Researcher: The target is G/U mismatch-specific DNA glycosylase from Pseudomonadota.

Target sequence: MTESLPDIATRGLDVIFCGINPGLSAAASGHHFVGHSNRFWRVLHLAGFTPHQLRAEEDRSILSYGYGLTTVAGRPTAGVADLSAMEIAADAEAFRQRIASYAPGYVAFLGKMAYAALSGTRDLAWGAQPGLLEGARVWVLPNPSGRNRAFSLNALVEAYRQLRDELHAADAPPDGHPQA

Starting minibinder sequence: PSAEEKAIIKVLKKQLDAVEKAIAKAIADGDKEAAFNLSSERLFIVIQIVGYESGMLTVDGNN

Structure prediction before any mutation:
């Protein structure tokens, strides 16, 4: 039916974090990244986005820090393999319209699969991407799931901190005052 | 990725090559419906390749 996980977003956020689609437990609870195996909230805190580790039921409070949460596709599944190509393609247009409406500084995709699902790009690097997505800059982060064995907790924190540092650098350009 | 996952990626890359050729033909023929359907198929193949290469998709769902 129409059970989906609502976006947590408003206009003008610093960054919106974006997965492929909701998991079943997140959709059932109505909160993003519910479950102890997902490392998103812990990594967000350890990388310096939030002053303490948020619980999933506190997910809407990230708006007060300038951050949002969305997904490319809306239908909850146990895994991305349960989505079809036609479904992802259909949802991608609506997703672009939502990003244009939110007008964030960055969209940070949570994993290469999430960005590939939108862009169709097969050769992906981590970090900043060339070009804009509906006016927003694009960053690709490692997927925070505990199932992602390619990234330890510390490696995730390092990758997420690079984005946090980028957000801070964008806010305070130097005025030509090198202090040697 | 495992040896089994690497074999899956190899098959997917062959499928990707075939679908990209089919897209090019559909465009040359002016067949917009076929080009759209094939582009959607291409997207799914790309997502799977990226998923297996990154370790987010596995043959065993209980990694």
């Amino acid at each position: 039916m129409t059970e989906s996980l609502p976006d947590i977003a408003t206009r003008g956020l610093d960054v919106i974090f974006c997965g492929i689609n909701p998991g079943l437990s997140a959709a059932a609870s109505g909160h993003h990244f519910v479950g102890h195996s997902n490392r998103f909230w812990r990594v967000l805190h350890l990388a310096g986005f939030t002053p303490h580790q948020l619980r999933a039921e506190e997910d809407r409070s990230i708006l007060s820090y300038g951050y949002g949460l969305t997904t490319v596709a809306g239908r909850p599944t146990a895994g991305v393999a349960d989505l079809s190509a036609m479904e992802i393609a259909a949802d991608a247009e609506a997703f672009r319209q939502r990003i244009a409406s939110y007008a964030p500084g960055y969209v940070a995709f949570l994993g290469k699969m999430a960005y590939a699902a939108l862009s169709g790009t097969r050769d992906l690097a981590w970090g900043a991407q060339p070009g804009l997505l509906e006016g927003a800059r694009v960053w690709v982060l490692p997927n925070p799931s505990g199932r992602n064995r390619a990234f330890s907790l510390n490696a995730l924190v390092e990758a997420y901190r690079q984005l946090r540092d980028e957000l801070h650098a964008a806010d305070a350009p130097p005025d030509g005052h090198p202090q040697a | 990725p495992s040896a089994e996952e690497k074999a899956i990626i190899k098959v997917l890359k062959k499928q990707l090559d075939a679908v990209e050729k089919a897209i090019a033909k559909a465009i040359a023929d002016g067949d917009k419906e076929a080009a759209f359907n094939l582009s959607s198929e291409r997207l799914f193949i790309v997502i799977q390749i990226v998923g297996y290469e990154s370790g987010m998709l596995t043959v065993d769902g209980n990694n």

Modeller: All structures and binding changes here are computational predictions, unconfirmed by measurement.

Researcher: Does Met56Glu in the binder hurt or help binding?

Modeller: It helps predicted binding greatly. In a binder loop, Met56 rests against the target's Met113, Asn143 and Asn148. Glutamate lies against Gly111, Met113 and Asn143, and adds hydrogen bonds to Asn143 and the backbone of Lys112 and Met113. A carboxylate accepts hydrogen bonds from backbone amides far better than methionine can, which probably explains the gain. The binder's Ile47 and Ser54 also pick up contacts with target Ala116 and Lys112, respectively. This variant becomes the template for further substitutions.

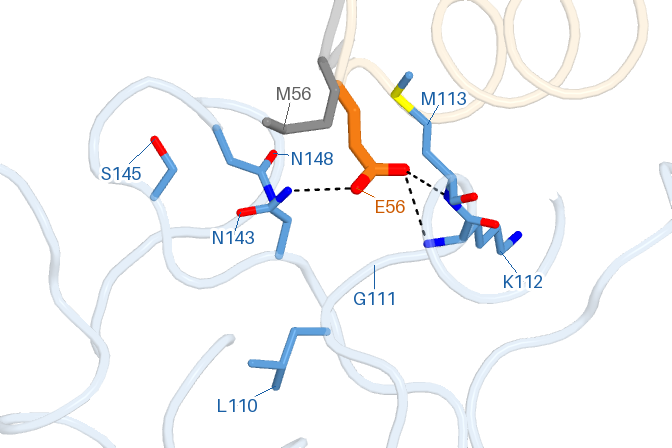
Met56Glu near target Gly111, Lys112, Met113 and Asn143, with the old side chain gray, the new one orange and target residues blue. In every panel, a dashed line is a polar contact in that particular model; the text goes by what most predictions agree on, which may be fewer bonds.

Researcher: Is the variant with Phe36Pro, Arg42Gln and Leu57Ile an improvement?

Modeller: No, it is a predicted regression, so the template stays. In the binder's second helix, position 36 loses a faint contact with target Met86, and position 42 loses its hydrogen bond to the backbone of target Gly120. In the loop, Ile57 meets target Met113 as leucine does. Proline may also distort the helix, but the three effects cannot be separated.

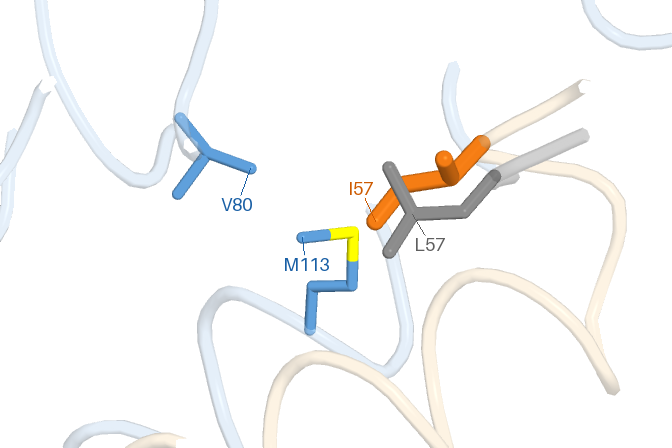
Leu57Ile with target Val80 and Met113.

Researcher: How do Leu16Lys, Ile47Arg and Ser54Gln together alter the interaction?

Modeller: The predicted interaction is sharply diminished, and the variant is dropped. In the template, Leu16 on the first helix touches target Arg122. On the second, Ser54 touches target Lys112, and Ile47 sits among target Ile88, Met113, Ala116 and Ala117. The variant cannot be placed reliably, so its contacts are unknown. Arginine in a nonpolar patch and lysine beside a positive charge are both plausible liabilities.

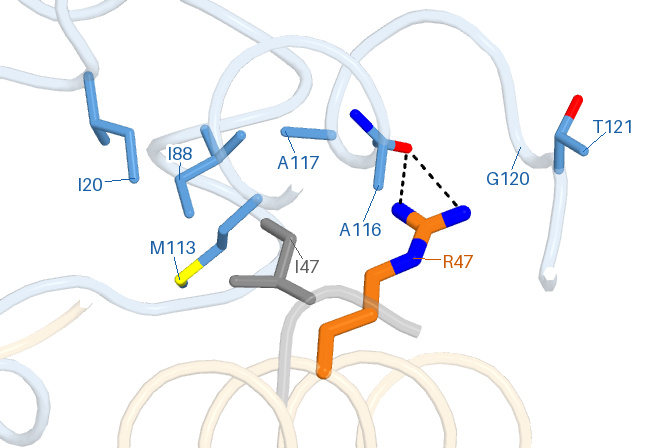
Ile47Arg with target Ile88, Met113, Ala116 and Ala117.

Researcher: Does Glu41His leave binding intact?

Modeller: Yes, predicted binding is essentially untouched. Either side chain at this second-helix position only grazes target Ala85, so its charge and shape seem to matter little. The template keeps Glu41.

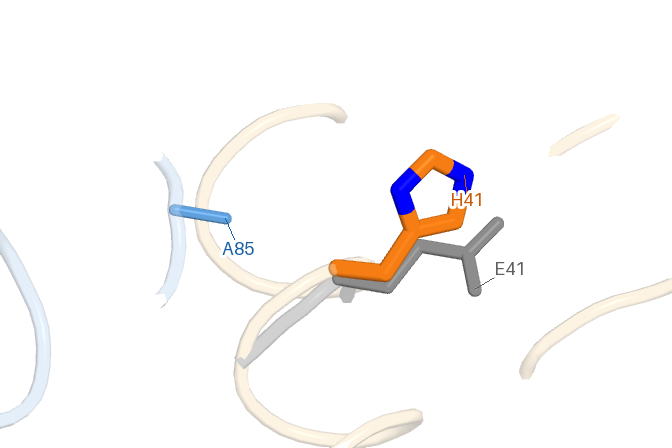
Glu41His with target Ala85.

Researcher: Do Glu41Asp, Glu56Gln and Leu57Phe hurt or help?

Modeller: Together they hurt predicted binding badly, and none is kept. No dependable bound arrangement emerges to compare with the template, where Glu41 is peripheral, Leu57 leans on target Met113 and Glu56 bonds to the target backbone. Glutamine removes the charge and swaps an acceptor oxygen for a donor group, which could weaken those bonds, although the bulkier Phe57 or the less helix-friendly Asp41 may contribute.

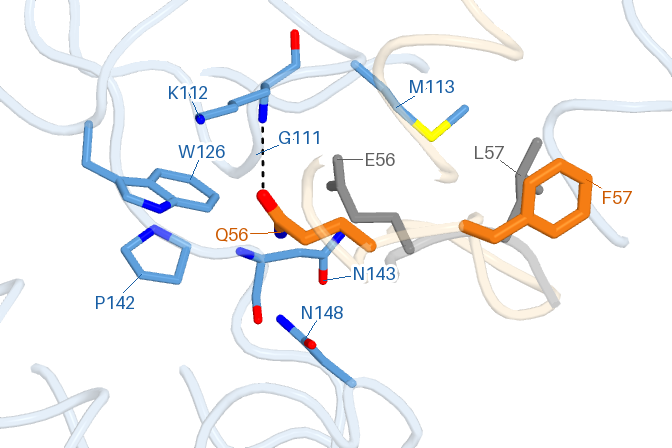
Glu56Gln and Leu57Phe with target Gly111, Lys112, Met113 and Asn143.

Researcher: Does Gly51Ala represent an improvement?

Modeller: No, modelled binding regresses, so Gly51 stays. This second-helix glycine hardly reaches target Met113. Alanine makes a real contact there, but the binder's Leu57 loses its own contact with that methionine. The added methyl group may displace a more useful partner, outweighing alanine's usual advantage in a helix.

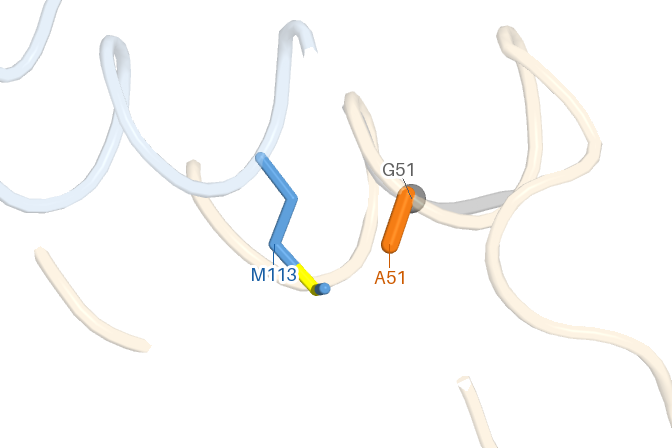
Gly51Ala with target Met113.

Researcher: How does Lys13Glu alter the interaction?

Modeller: The predicted interaction is enhanced. Lys13, on the first helix, has no lasting contact with the target, whereas glutamate lies against target Arg122 and forms a salt bridge with it. The binder's other contacts with that arginine rearrange: Ile49 gains one, Glu53 adds a second salt bridge, and Leu16 lets go. Replacing a like charge with an opposite one probably drives the gain. This variant is now the template.

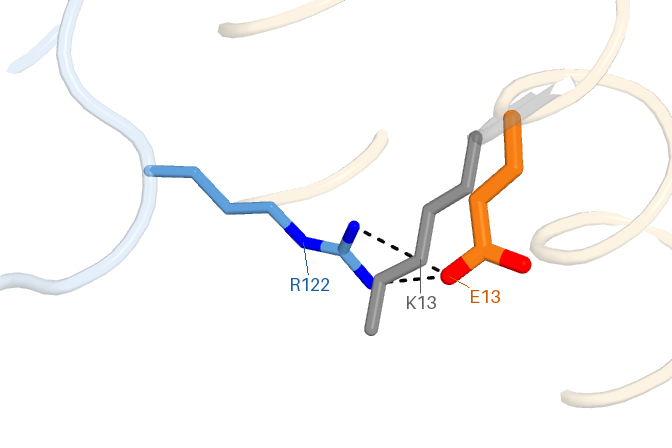
Lys13Glu with target Arg122.

Researcher: Is binding still intact with Ser40Leu?

Modeller: Yes, it is computed to be about the same. Serine and leucine both meet target Ala85 and Met86 from the second helix. Meanwhile, binder Phe44 loses target Ala85 and binder Ile47 loses target Ile88, so any benefit from the extra nonpolar surface may be cancelled. The substitution is not carried forward.

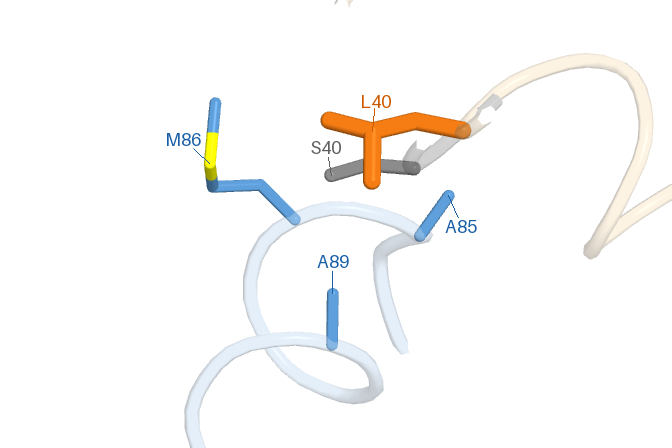
Ser40Leu with target Ala85, Met86 and Ala89.

Researcher: Does combining Ser40His, Phe44Ser and Ile47Leu hurt or help?

Modeller: It helps predicted binding, and all three second-helix substitutions enter the template. His40 retains target Met86 but not Ala85. Ser44 only brushes target Ala85, where phenylalanine covers Ala81, Ala85 and Ile88. Leu47 retains target Met113, Ala116 and Ala117 but not Ile88. Elsewhere, binder Leu43 trades target Ala117 for Ala85, and binder Glu56 loses its hydrogen bond to target Asn143. These changes, mostly losses, do not explain the gain, and no single substitution can take the credit.

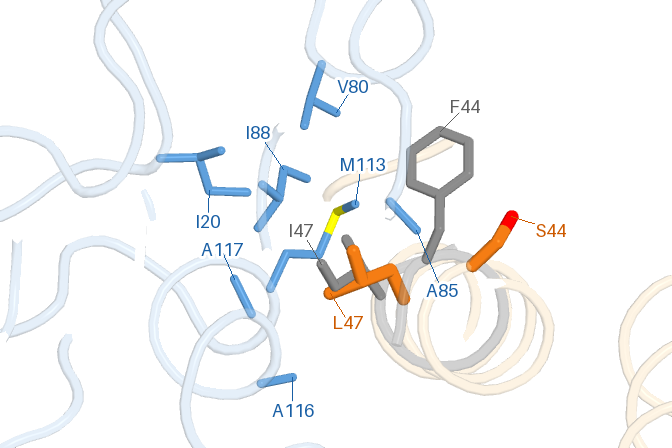
Ile47Leu and Phe44Ser with target Ala85, Ile88, Met113, Ala116 and Ala117.

Researcher: Is the variant with Gly55Ser, Glu56Leu and Leu57Ile an improvement?

Modeller: No, it is a large predicted regression, and the template stands. In this binder loop, Ser55, like glycine, only skims the target around Asn148 and Arg149, and Ile57 still meets target Met113. Leu56 touches target Asn143 and Asn148, but its side chain cannot hydrogen-bond to the backbone of Lys112 and Met113. The binder shifts, with its Leu47 leaving target Met113 and its Ser54 leaving target Lys112 and Trp126. Loss of the glutamate anchor is a likely cause, though it is not isolated here.

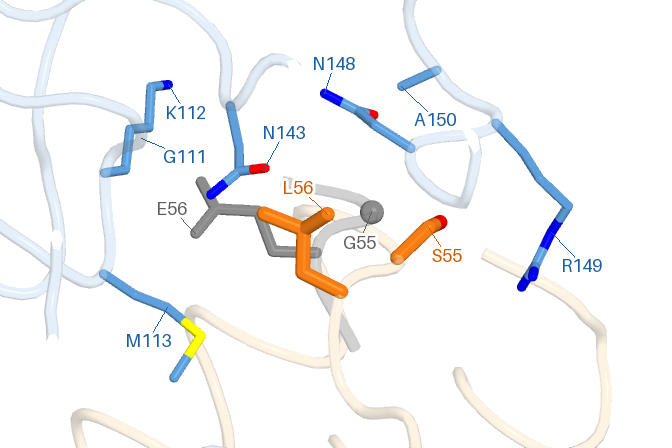
Glu56Leu and Gly55Ser with target Lys112, Met113, Asn143, Asn148 and Arg149.

Researcher: What does Glu53Asn do to the interaction?

Modeller: It leaves the predicted interaction about the same, and Glu53 stays. Asparagine at this second-helix position gives up the salt bridge to target Arg122 and finds no stable partner. The binder's Leu16 returns to that arginine, while its Glu13 loses close packing there but keeps its salt bridge. The second bridge therefore appears dispensable.

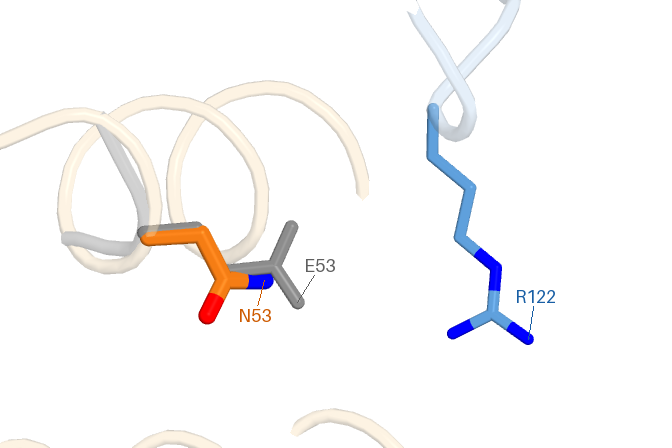
Glu53Asn with target Arg122.

Researcher: Does Leu43Phe leave binding intact?

Modeller: No, it severely impairs predicted binding, so Leu43 is retained. From the second helix, leucine touches target Ala85, while phenylalanine also reaches Ile88, Ala117 and Gly120. The wider contact does not account for the loss. One possibility is that the rigid ring is too bulky for the helix to sit comfortably against this surface.

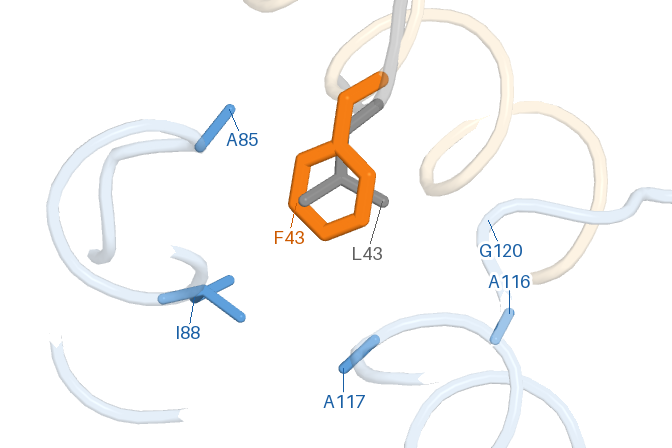
Leu43Phe with target Ala85, Ile88, Ala117 and Gly120.

Researcher: Does Leu47Tyr hurt or help?

Modeller: It hurts modelled binding, and the template keeps Leu47. Leucine sits on target Met113, Ala116 and Ala117. Tyrosine gives up Ala116 and extends to target Ile20 and Ile88, while binder Leu43 regains target Ala117. This nonpolar patch may accommodate a large ring with a polar hydroxyl less well than a compact aliphatic side chain.

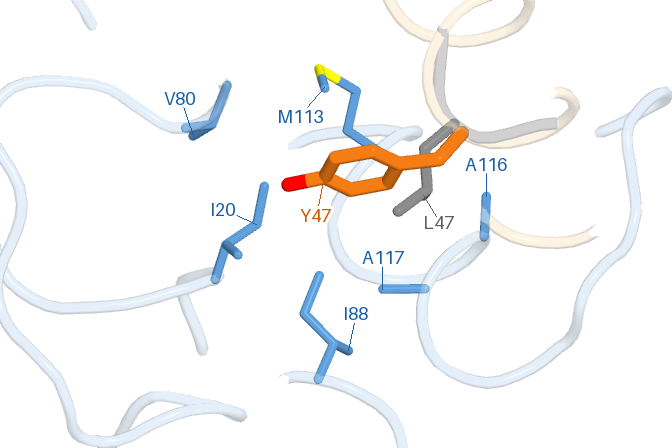
Leu47Tyr with target Ile20, Ile88, Met113, Ala116 and Ala117.

Researcher: Does Glu13Asp improve binding?

Modeller: No, predicted binding is neither better nor worse, so Glu13 stays. The shorter aspartate preserves the salt bridge with target Arg122 without lying against it. In the binder, Leu16 gains contact with that arginine and Val46 loses it. Negative charge seems to matter more than length at position 13.

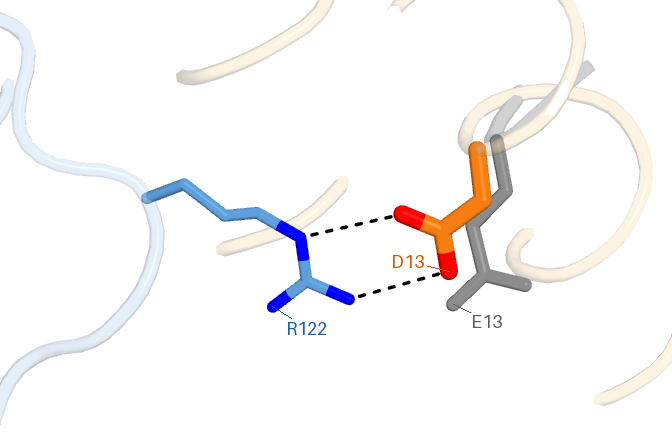
Glu13Asp with target Arg122.

Researcher: How does Ile49Leu change the interaction?

Modeller: The computed interaction is effectively unaltered. Both isomers rest against target Arg122 from the second helix, presumably offering it a similar nonpolar surface. The template keeps Ile49.

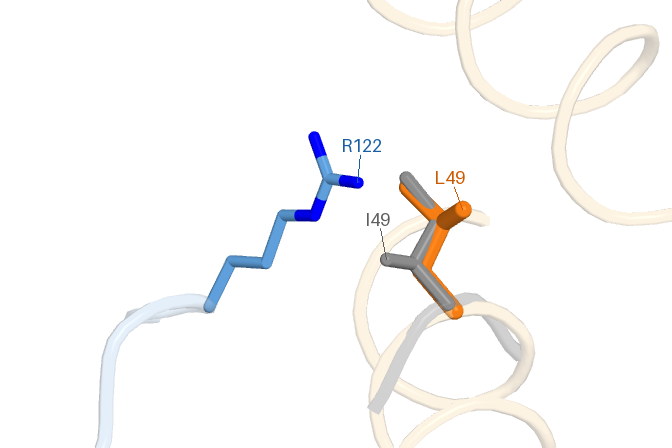
Ile49Leu with target Arg122.

Researcher: Do Leu43Phe, Ser44His and Glu53Lys leave binding intact?

Modeller: No, they greatly impair predicted binding and are not kept. Phe43 spreads from target Ala85 to Ile88 and Ala117, while His44, like serine, makes only glancing contact. Lys53 loses the salt bridge to target Arg122, and binder Glu13 separates from that arginine too, as Leu16 returns to it. Binder His40 moves from target Met86 to Ser84, and binder Phe36 takes up Met86. Leu43Phe is very damaging alone and could suffice here, though the charge reversal may add to the harm.

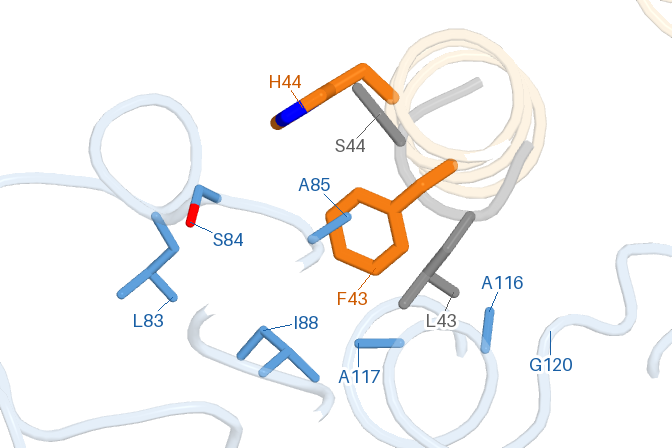
Leu43Phe and Ser44His with target Leu83, Ser84, Ala85, Ile88 and Ala117.

Researcher: Which design is best overall?

Modeller: The template carrying Lys13Glu, Ser40His, Phe44Ser, Ile47Leu and Met56Glu. It is predicted to bind far better than the starting design, and its interface is modelled with confidence.

Final sequence: PSAEEKAIIKVLEKQLDAVEKAIAKAIADGDKEAAFNLSHERLSIVLQIVGYESGELTVDGNN

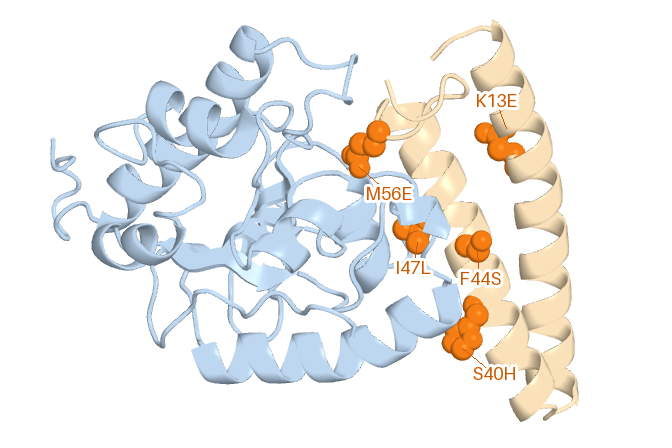
The final complex, with the target pale blue, the binder pale orange and side chains that differ from the start as orange spheres.

Researcher: What does this target want from a binder?

Modeller: Above all, the predictions favor glutamate at binder position 56, hydrogen-bonded to the backbone of target Lys112 and Met113. They also favor an acidic residue at 13, either glutamate or aspartate, paired with target Arg122. Around that arginine, binder position 49 takes isoleucine or leucine, and the extra salt bridge from 53 looks optional.

Between these polar anchors, they favor aliphatic packing on target Met113, Ala116 and Ala117, supplied by the binder's Leu47, Val50 and Leu57, with glycine at 51 apparently leaving room. Leucine is preferred to phenylalanine at 43. His40 and Ser44 are supported only as a set with Leu47, and position 41 tolerates histidine.

The predictions argue against replacing the binder's Glu56, adding a methyl at 51, or placing aromatic rings at 43 or 47, even though those rings touch more of the target. Positive charge near target Arg122 also looks unfavorable. So do arginine at binder position 47 and proline in the second helix, although both appear only alongside other substitutions.